The surface this binder covers on proteasome assembly chaperone 3, from Nitrososphaerota, is mostly helical, with hydrophobic side chains bordered by charged ones.

Target sequence: MTDKLVDEILSLNDELFHLSILKYTNGYLVSVSEGKEPTLGSISLSLKQSNLVNTTIITPSLFSPMVPQLVSELASESSNGIGISSVYLTKDLKPDTVISIIETIKSHLKKL

The binder is a nanobody, and it starts as: EVQLVESGGGLVQAGGSLRLSCVASGISVSTAPLAWYRQPPGNERDWVATIYERYLWYADSVKGRFTVSRDNAKNTLYLQMNSLEPEDTATYYCWDVKRKIWGQGTLVTVSS

This is the structural model for those sequences.
């Protein structure tokens, strides 16, 4: 069983996003979905070993393709381990929306 | 106190190149989420590019022509603008995305 769950609706720039974070002993699984419902999207995997983070794109994103990478890397950095992201988008995001999502995730990861 | 000071603007002919600088104080350009925006005469500010850690994003209108880079030793963000067009005429601003701080702007005029 997973130990910890974040499950939250974000309202950013008049858009809604569903955020989910599952904590594991060696990492995080982070899901970001446009809308209110959790939807699997583009998947990236990051692994931190020593001072390096390596990211593998599992399923590329049609929209804002760097976002899955940013999320998985933040998850990896924060756990000093494995970060897995799922990001579902139906359009490109404005830069401020991207940063707001990442900063919200960062804030949650500091609490977990 | 965080300050951002842009420089390097001027008059350039279409097809020309120009490099803008944004000198930061009170933050580190290596870690802060920073962006370039531009405001064409009589218009709203438009997003140009964002840099966050090692990730770079560009507006479609500037991809392949503009390049963002850093000099961490000088705590400076750069915008290299190539193949300039009259539509690139604008005041260019450096933006701290997290702290929501603008620089003063530097004017770029591209003549035909």
């Amino acid at each position: 069983m997973t130990d910890k769950l974040v499950d939250e609706i974000l309202s950013l720039n008049d858009e809604l996003f569903h955020l989910s974070i599952l904590k594991y002993t060696n990492g995080y699984l982070v899901s970001v979905s446009e809308g209110k419902e959790p939807t699997l999207g583009s998947i990236s995997l990051s692994l931190k070993q020593s001072n390096l983070v390596n990211t593998t794109i599992i399923t590329p994103s049609l929209f804002s393709p760097m976002v899955p990478q940013l999320v998985s890397e933040l998850a990896s950095e924060s756990s000093n381990g494995i970060g897995i992201s799922s990001v579902y988008l139906t359009k490109d995001l404005k830069p401020d929306t991207v940063i707001s999502i990442i900063e919200t995730i960062k804030s949650h990861l500091k609490k977990l | 106190e965080v300050q951002l000071v842009e420089s390097g603007g001027g008059l350039v002919q279409a097809g020309g190149s120009l490099r803008l600088s944004c000198v930061a104080s009170g933050i580190s350009v290596s870690t802060a989420p920073l962006a370039w925006y531009r405001q064409p005469p009589g218009n709203e500010r438009d997003w140009v590019a964002t840099i966050y850690e090692r990730y770079l994003w560009y507006a479609d209108s500037v991809k392949g022509r503009f390049t963002v880079s850093r000099d961490n030793a000088k705590n400076t963000l750069y915008l290299q603008m190539n193949s300039l067009e009259p539509e690139d005429t604008a005041t260019y601003y450096c933006w701290d995305v997290k702290r929501k701080i603008w620089g003063q702007g530097t004017l770029v005029t591209v003549s035909s």

Numbering runs sequentially along each chain, without an antibody scheme. All structures and binding effects here are computed rather than measured, so they may be mistaken. Each variant is compared with the reference, the best design so far, and mutations always refer to the binder.

The first variant combines Y52I and R54Y in CDR2. Y52 touches the target's I99 and I102 and hydrogen-bonds to K106, while R54 forms a salt bridge with its E73. Predicted affinity falls. I52 reaches only I99, and Y54 replaces the salt bridge with a hydrogen bond, so either change could be responsible.

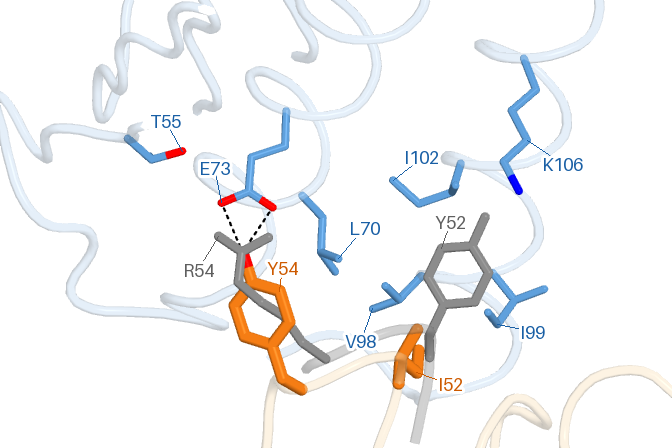
Y52I and R54Y near the target's E73, I99, I102 and K106, with old side chains gray, new ones orange and target residues blue. Here and below, any dashes link polar atoms that lie close in one sampled model; the text goes by what most predictions agree on, which may be fewer bonds.

Next, W57I in CDR2 is paired with W95V in CDR3. W57 lies against the target's M66 and L70, and W95 grazes its D96. The predicted effect is negative. Neither smaller residue keeps a steady contact, which suggests lost hydrophobic packing.

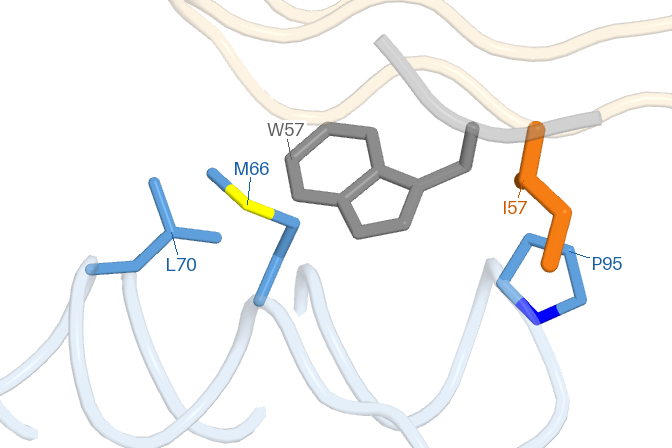
W57I beside the target's M66, L70 and P95.

T50I changes a CDR2 threonine that rests on the target's P95. Predicted affinity drops. Isoleucine touches the same proline, so the contacts do not explain the decline.

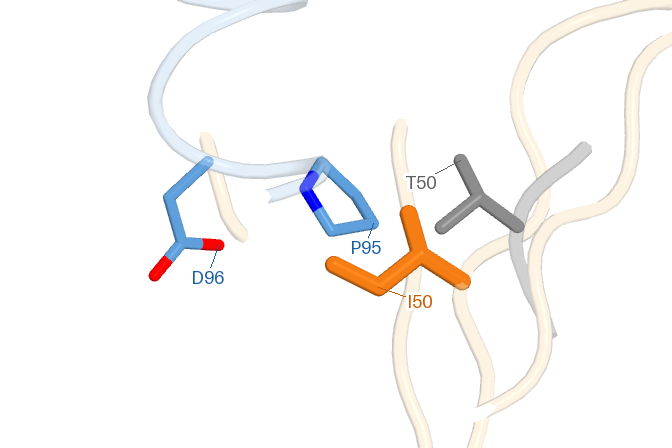
T50I with the target's P95 and D96.

W57N puts a small polar residue in place of the tryptophan covering the target's M66 and L70. The predicted effect is strongly negative. No reliable binding pose emerges, perhaps because nothing makes up for the missing ring.

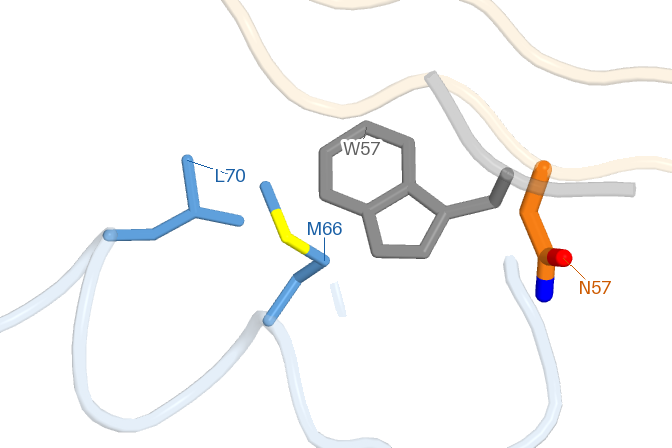
W57N next to the target's M66 and L70.

Y52F and Y55E arrive together in CDR2. Y52 spans the target's I99, I102 and K106, while Y55 touches its L70 and hydrogen-bonds to E73. Predicted affinity is about unchanged, and the reference stays. F52 keeps both isoleucines without the bond to K106, and E55 meets M66 instead of its old partners. The tyrosine hydroxyls seem dispensable here, though the mutations could offset each other.

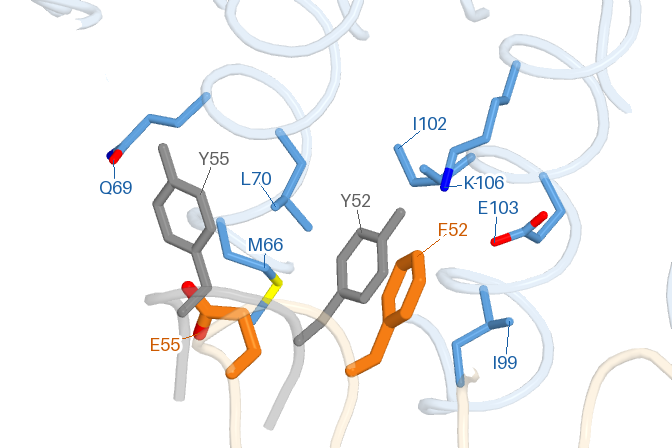
Y52F and Y55E among the target's M66, L70, I99, I102 and K106.

P33L in CDR1 comes with Y52L, changing two residues that touch the target's I99. Predicted affinity falls steeply. The complex cannot be modelled with confidence, and the cause could be the lost aromatic ring, altered loop shape or both.

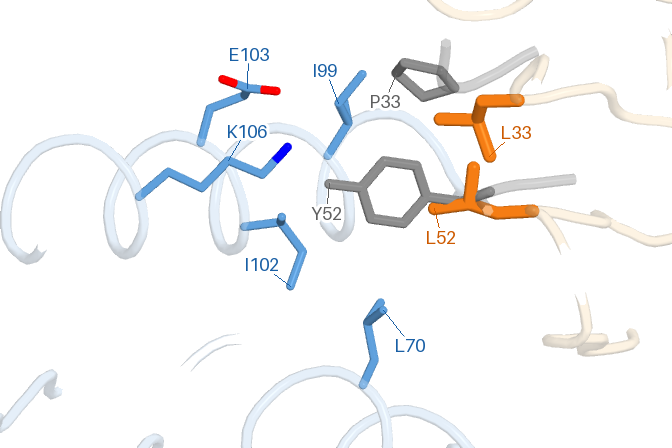
P33L and Y52L around the target's I99, I102 and K106.

R54N replaces the arginine paired with the target's E73. The predicted effect is negative. Short, neutral asparagine finds no lasting partner, suggesting that this acidic spot rewards reach and positive charge.

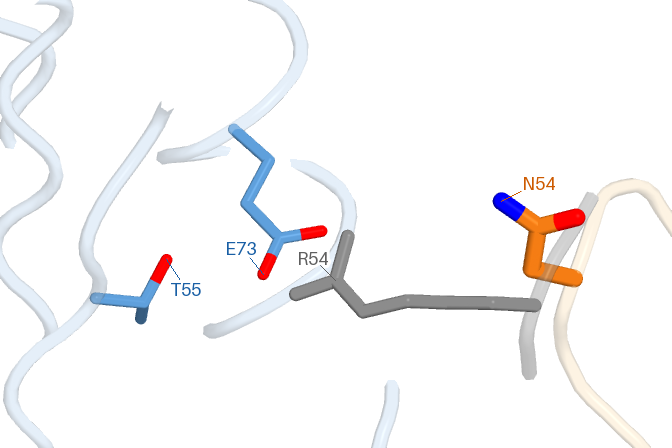
R54N with the target's T55 and E73.

P33F puts an aromatic ring where proline meets the target's I99. The predicted effect is neutral, so proline stays. F33 touches the target's V98 and I99, and the binder's V97 and K98 gain contacts, but its Y52 loses I99 and I102. The gains and losses may cancel.

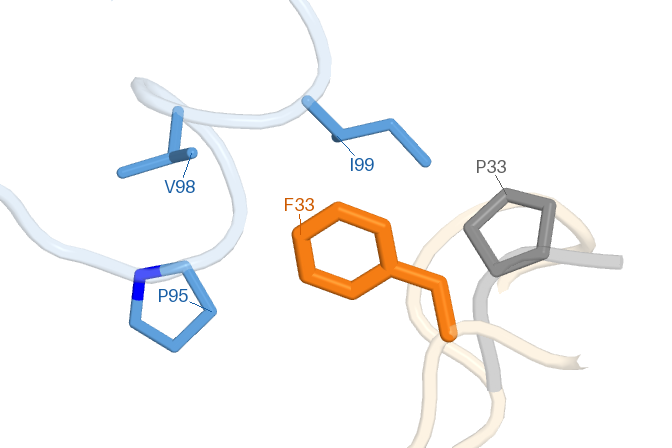
P33F beside the target's P95, V98 and I99.

Y52H swaps the tyrosine reaching the target's I99, I102 and K106 for histidine. Predicted affinity drops sharply. The binder's placement becomes uncertain, possibly because a smaller, more polar ring suits the isoleucines poorly.

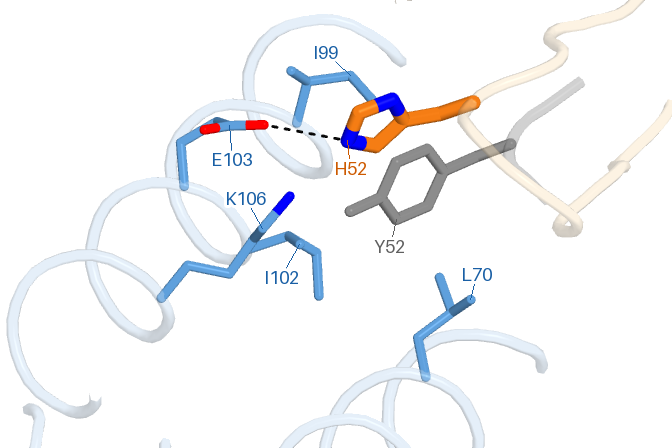
Y52H near the target's I99, I102 and K106.

E53R reverses the charge of a CDR2 residue with no steady target contact. Predicted affinity rises, and this variant becomes the reference. R53 lies against the target's L70 and forms a salt bridge with E77, while the binder's K98 gains contact with E103. Arginine probably fits because its hydrocarbon stem can cover leucine while its tip reaches an acid.

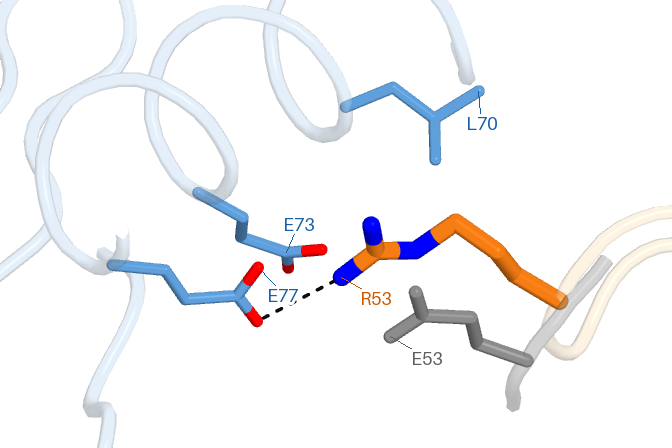
E53R with the target's L70, E73 and E77.

L56E alters another CDR2 residue without a lasting partner on the target. The predicted effect is positive, and the mutation joins E53R in the reference. E56 makes no steady contact either, and the binder's T50 and Y52 lose some of theirs, so the interface offers no clear explanation.

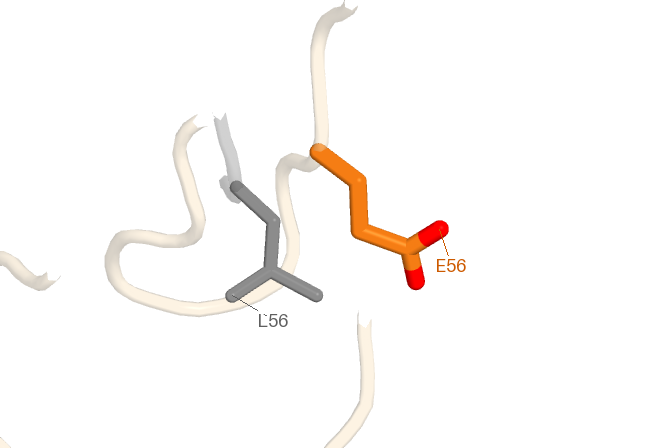
L56E, with no target residue close enough to be drawn.

The following variant combines R53F with V97I in CDR3. R53 contacts the target's L70 and E77, and V97 touches its D96 and I99. A large fall in predicted affinity follows. F53 keeps L70 but cannot form the salt bridge, I97 keeps only I99, and the binder's K98 leaves E103. Lost charge pairing is a plausible cause, though neither mutation is isolated.

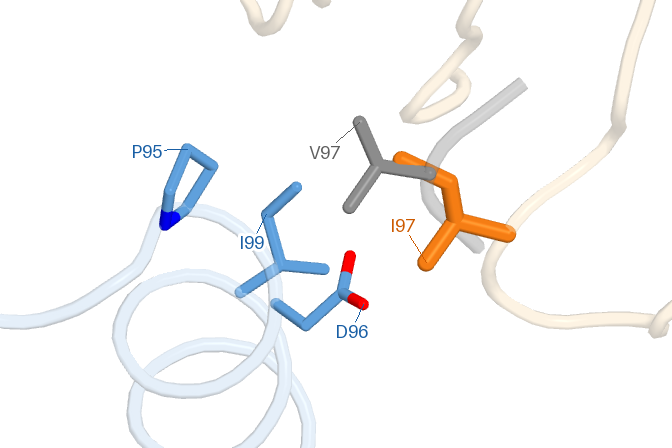
V97I beside the target's P95, D96 and I99.

W57L shrinks the tryptophan, which now rests on the target's M66 and V98. The predicted effect is strongly negative. L57 touches M66 and P95; elsewhere, the binder's Y52 regains contacts while its Y55 loses packing against E73. With these neighbors, leucine apparently cannot fill the ring's place.

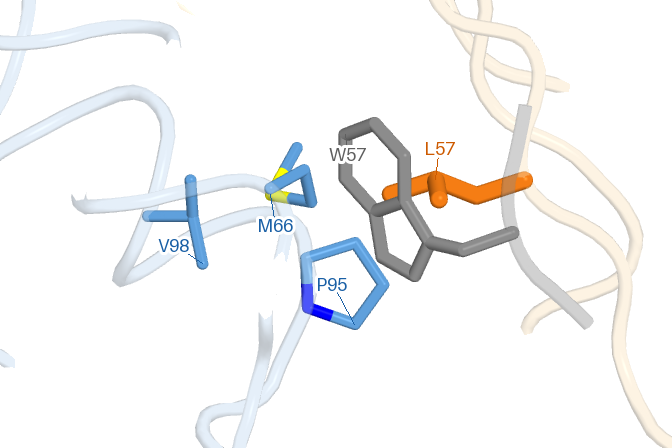
W57L among the target's M66, P95 and V98.

T50I and W57N now appear together. In the reference, T50 only brushes the target's P95, and W57 covers its M66 and V98. Predicted affinity rises, and both mutations are carried forward. I50 contacts the target's M66, P95 and I99, and N57 meets S64. The binder's A35 and Y37 close in on P95 and its R53 adds a salt bridge to E73, although Y55 loses a hydrogen bond to Q69.

Each mutation lowered predicted affinity alone in the starting design. Perhaps removing tryptophan makes room for isoleucine to take over the hydrophobic patch, though the intervening E53R and L56E may also matter.

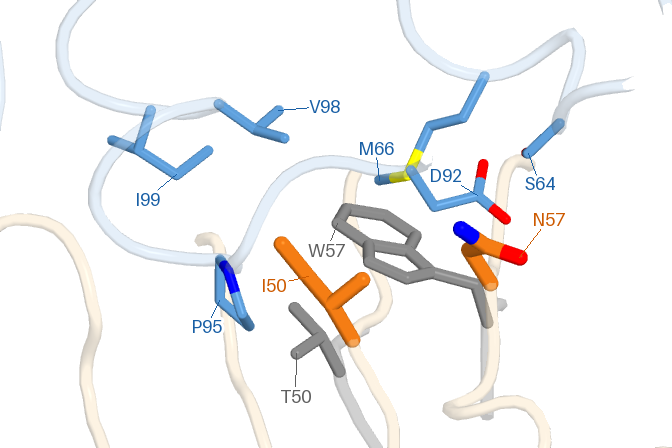
T50I and W57N with the target's S64, M66, P95 and I99.

Y55W enlarges a tyrosine that now lies across the target's M66, Q69, L70 and E73, hydrogen-bonding to E73. Predicted affinity falls a long way. The binder shifts, and W55 contacts M66, L70, P95, V98 and I99. The binder's A35 and Y37 lose P95 and its I50 loses M66, so the bigger ring seems to displace useful packing.

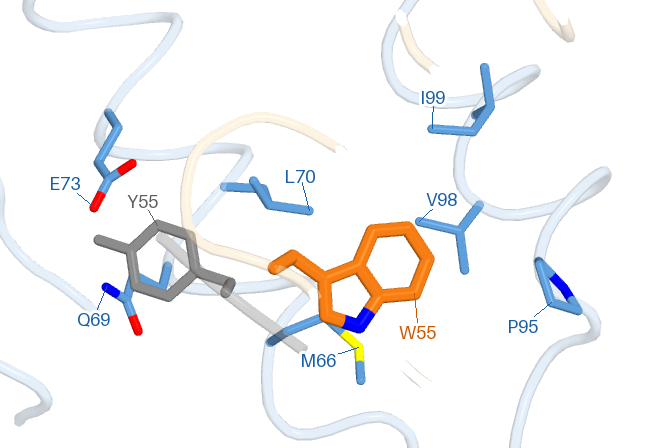
Y55W among the target's M66, L70, E73, P95, V98 and I99.

R53E restores glutamate where arginine touches the target's L70 and pairs with E73 and E77. The predicted effect is negative. E53 keeps L70 but loses the salt bridges, and among other changes the binder's N57 leaves S64. An acid facing acids is the likely problem.

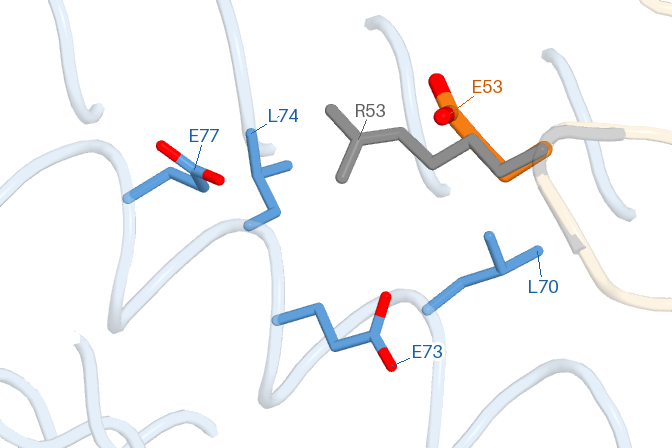
R53E facing the target's L70, E73, L74 and E77.

The best design carries T50I, E53R, L56E and W57N. Its predicted affinity is far above the starting design's, and its interface is modelled with confidence.

Final sequence: EVQLVESGGGLVQAGGSLRLSCVASGISVSTAPLAWYRQPPGNERDWVAIIYRRYENYADSVKGRFTVSRDNAKNTLYLQMNSLEPEDTATYYCWDVKRKIWGQGTLVTVSS

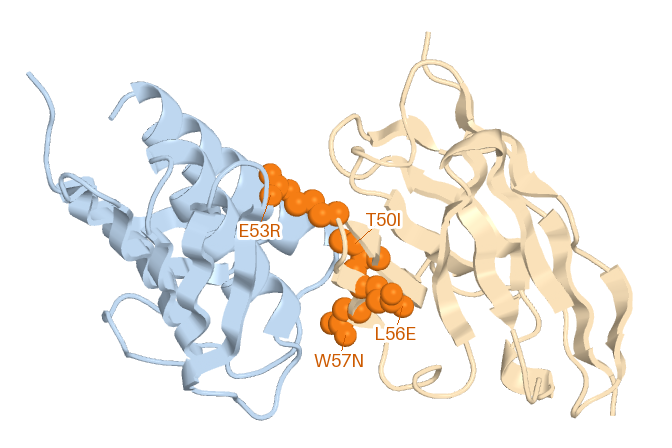
The final complex, with the target pale blue, the binder pale orange and side chains that differ from the start as orange spheres.

For this target, the predictions favor hydrophobic cover over M66, L70, P95 and I99, with positive charge facing E73 and E77. The binder's I50 supplies central packing, supported by P33, A35, Y37, W47 and V97, and its arginines at 53 and 54 meet the acids. Position 52 does best with tyrosine or possibly phenylalanine, and tyrosine fits at 55. Glutamate is preferred to leucine at 56, for unclear reasons.

The predictions discourage an acid at binder position 53, a neutral residue at 54, histidine at 52 and tryptophan at 55. Positions 50 and 57 are best chosen together: shrinking W57 is favored only in the variant that pairs asparagine there with isoleucine at 50.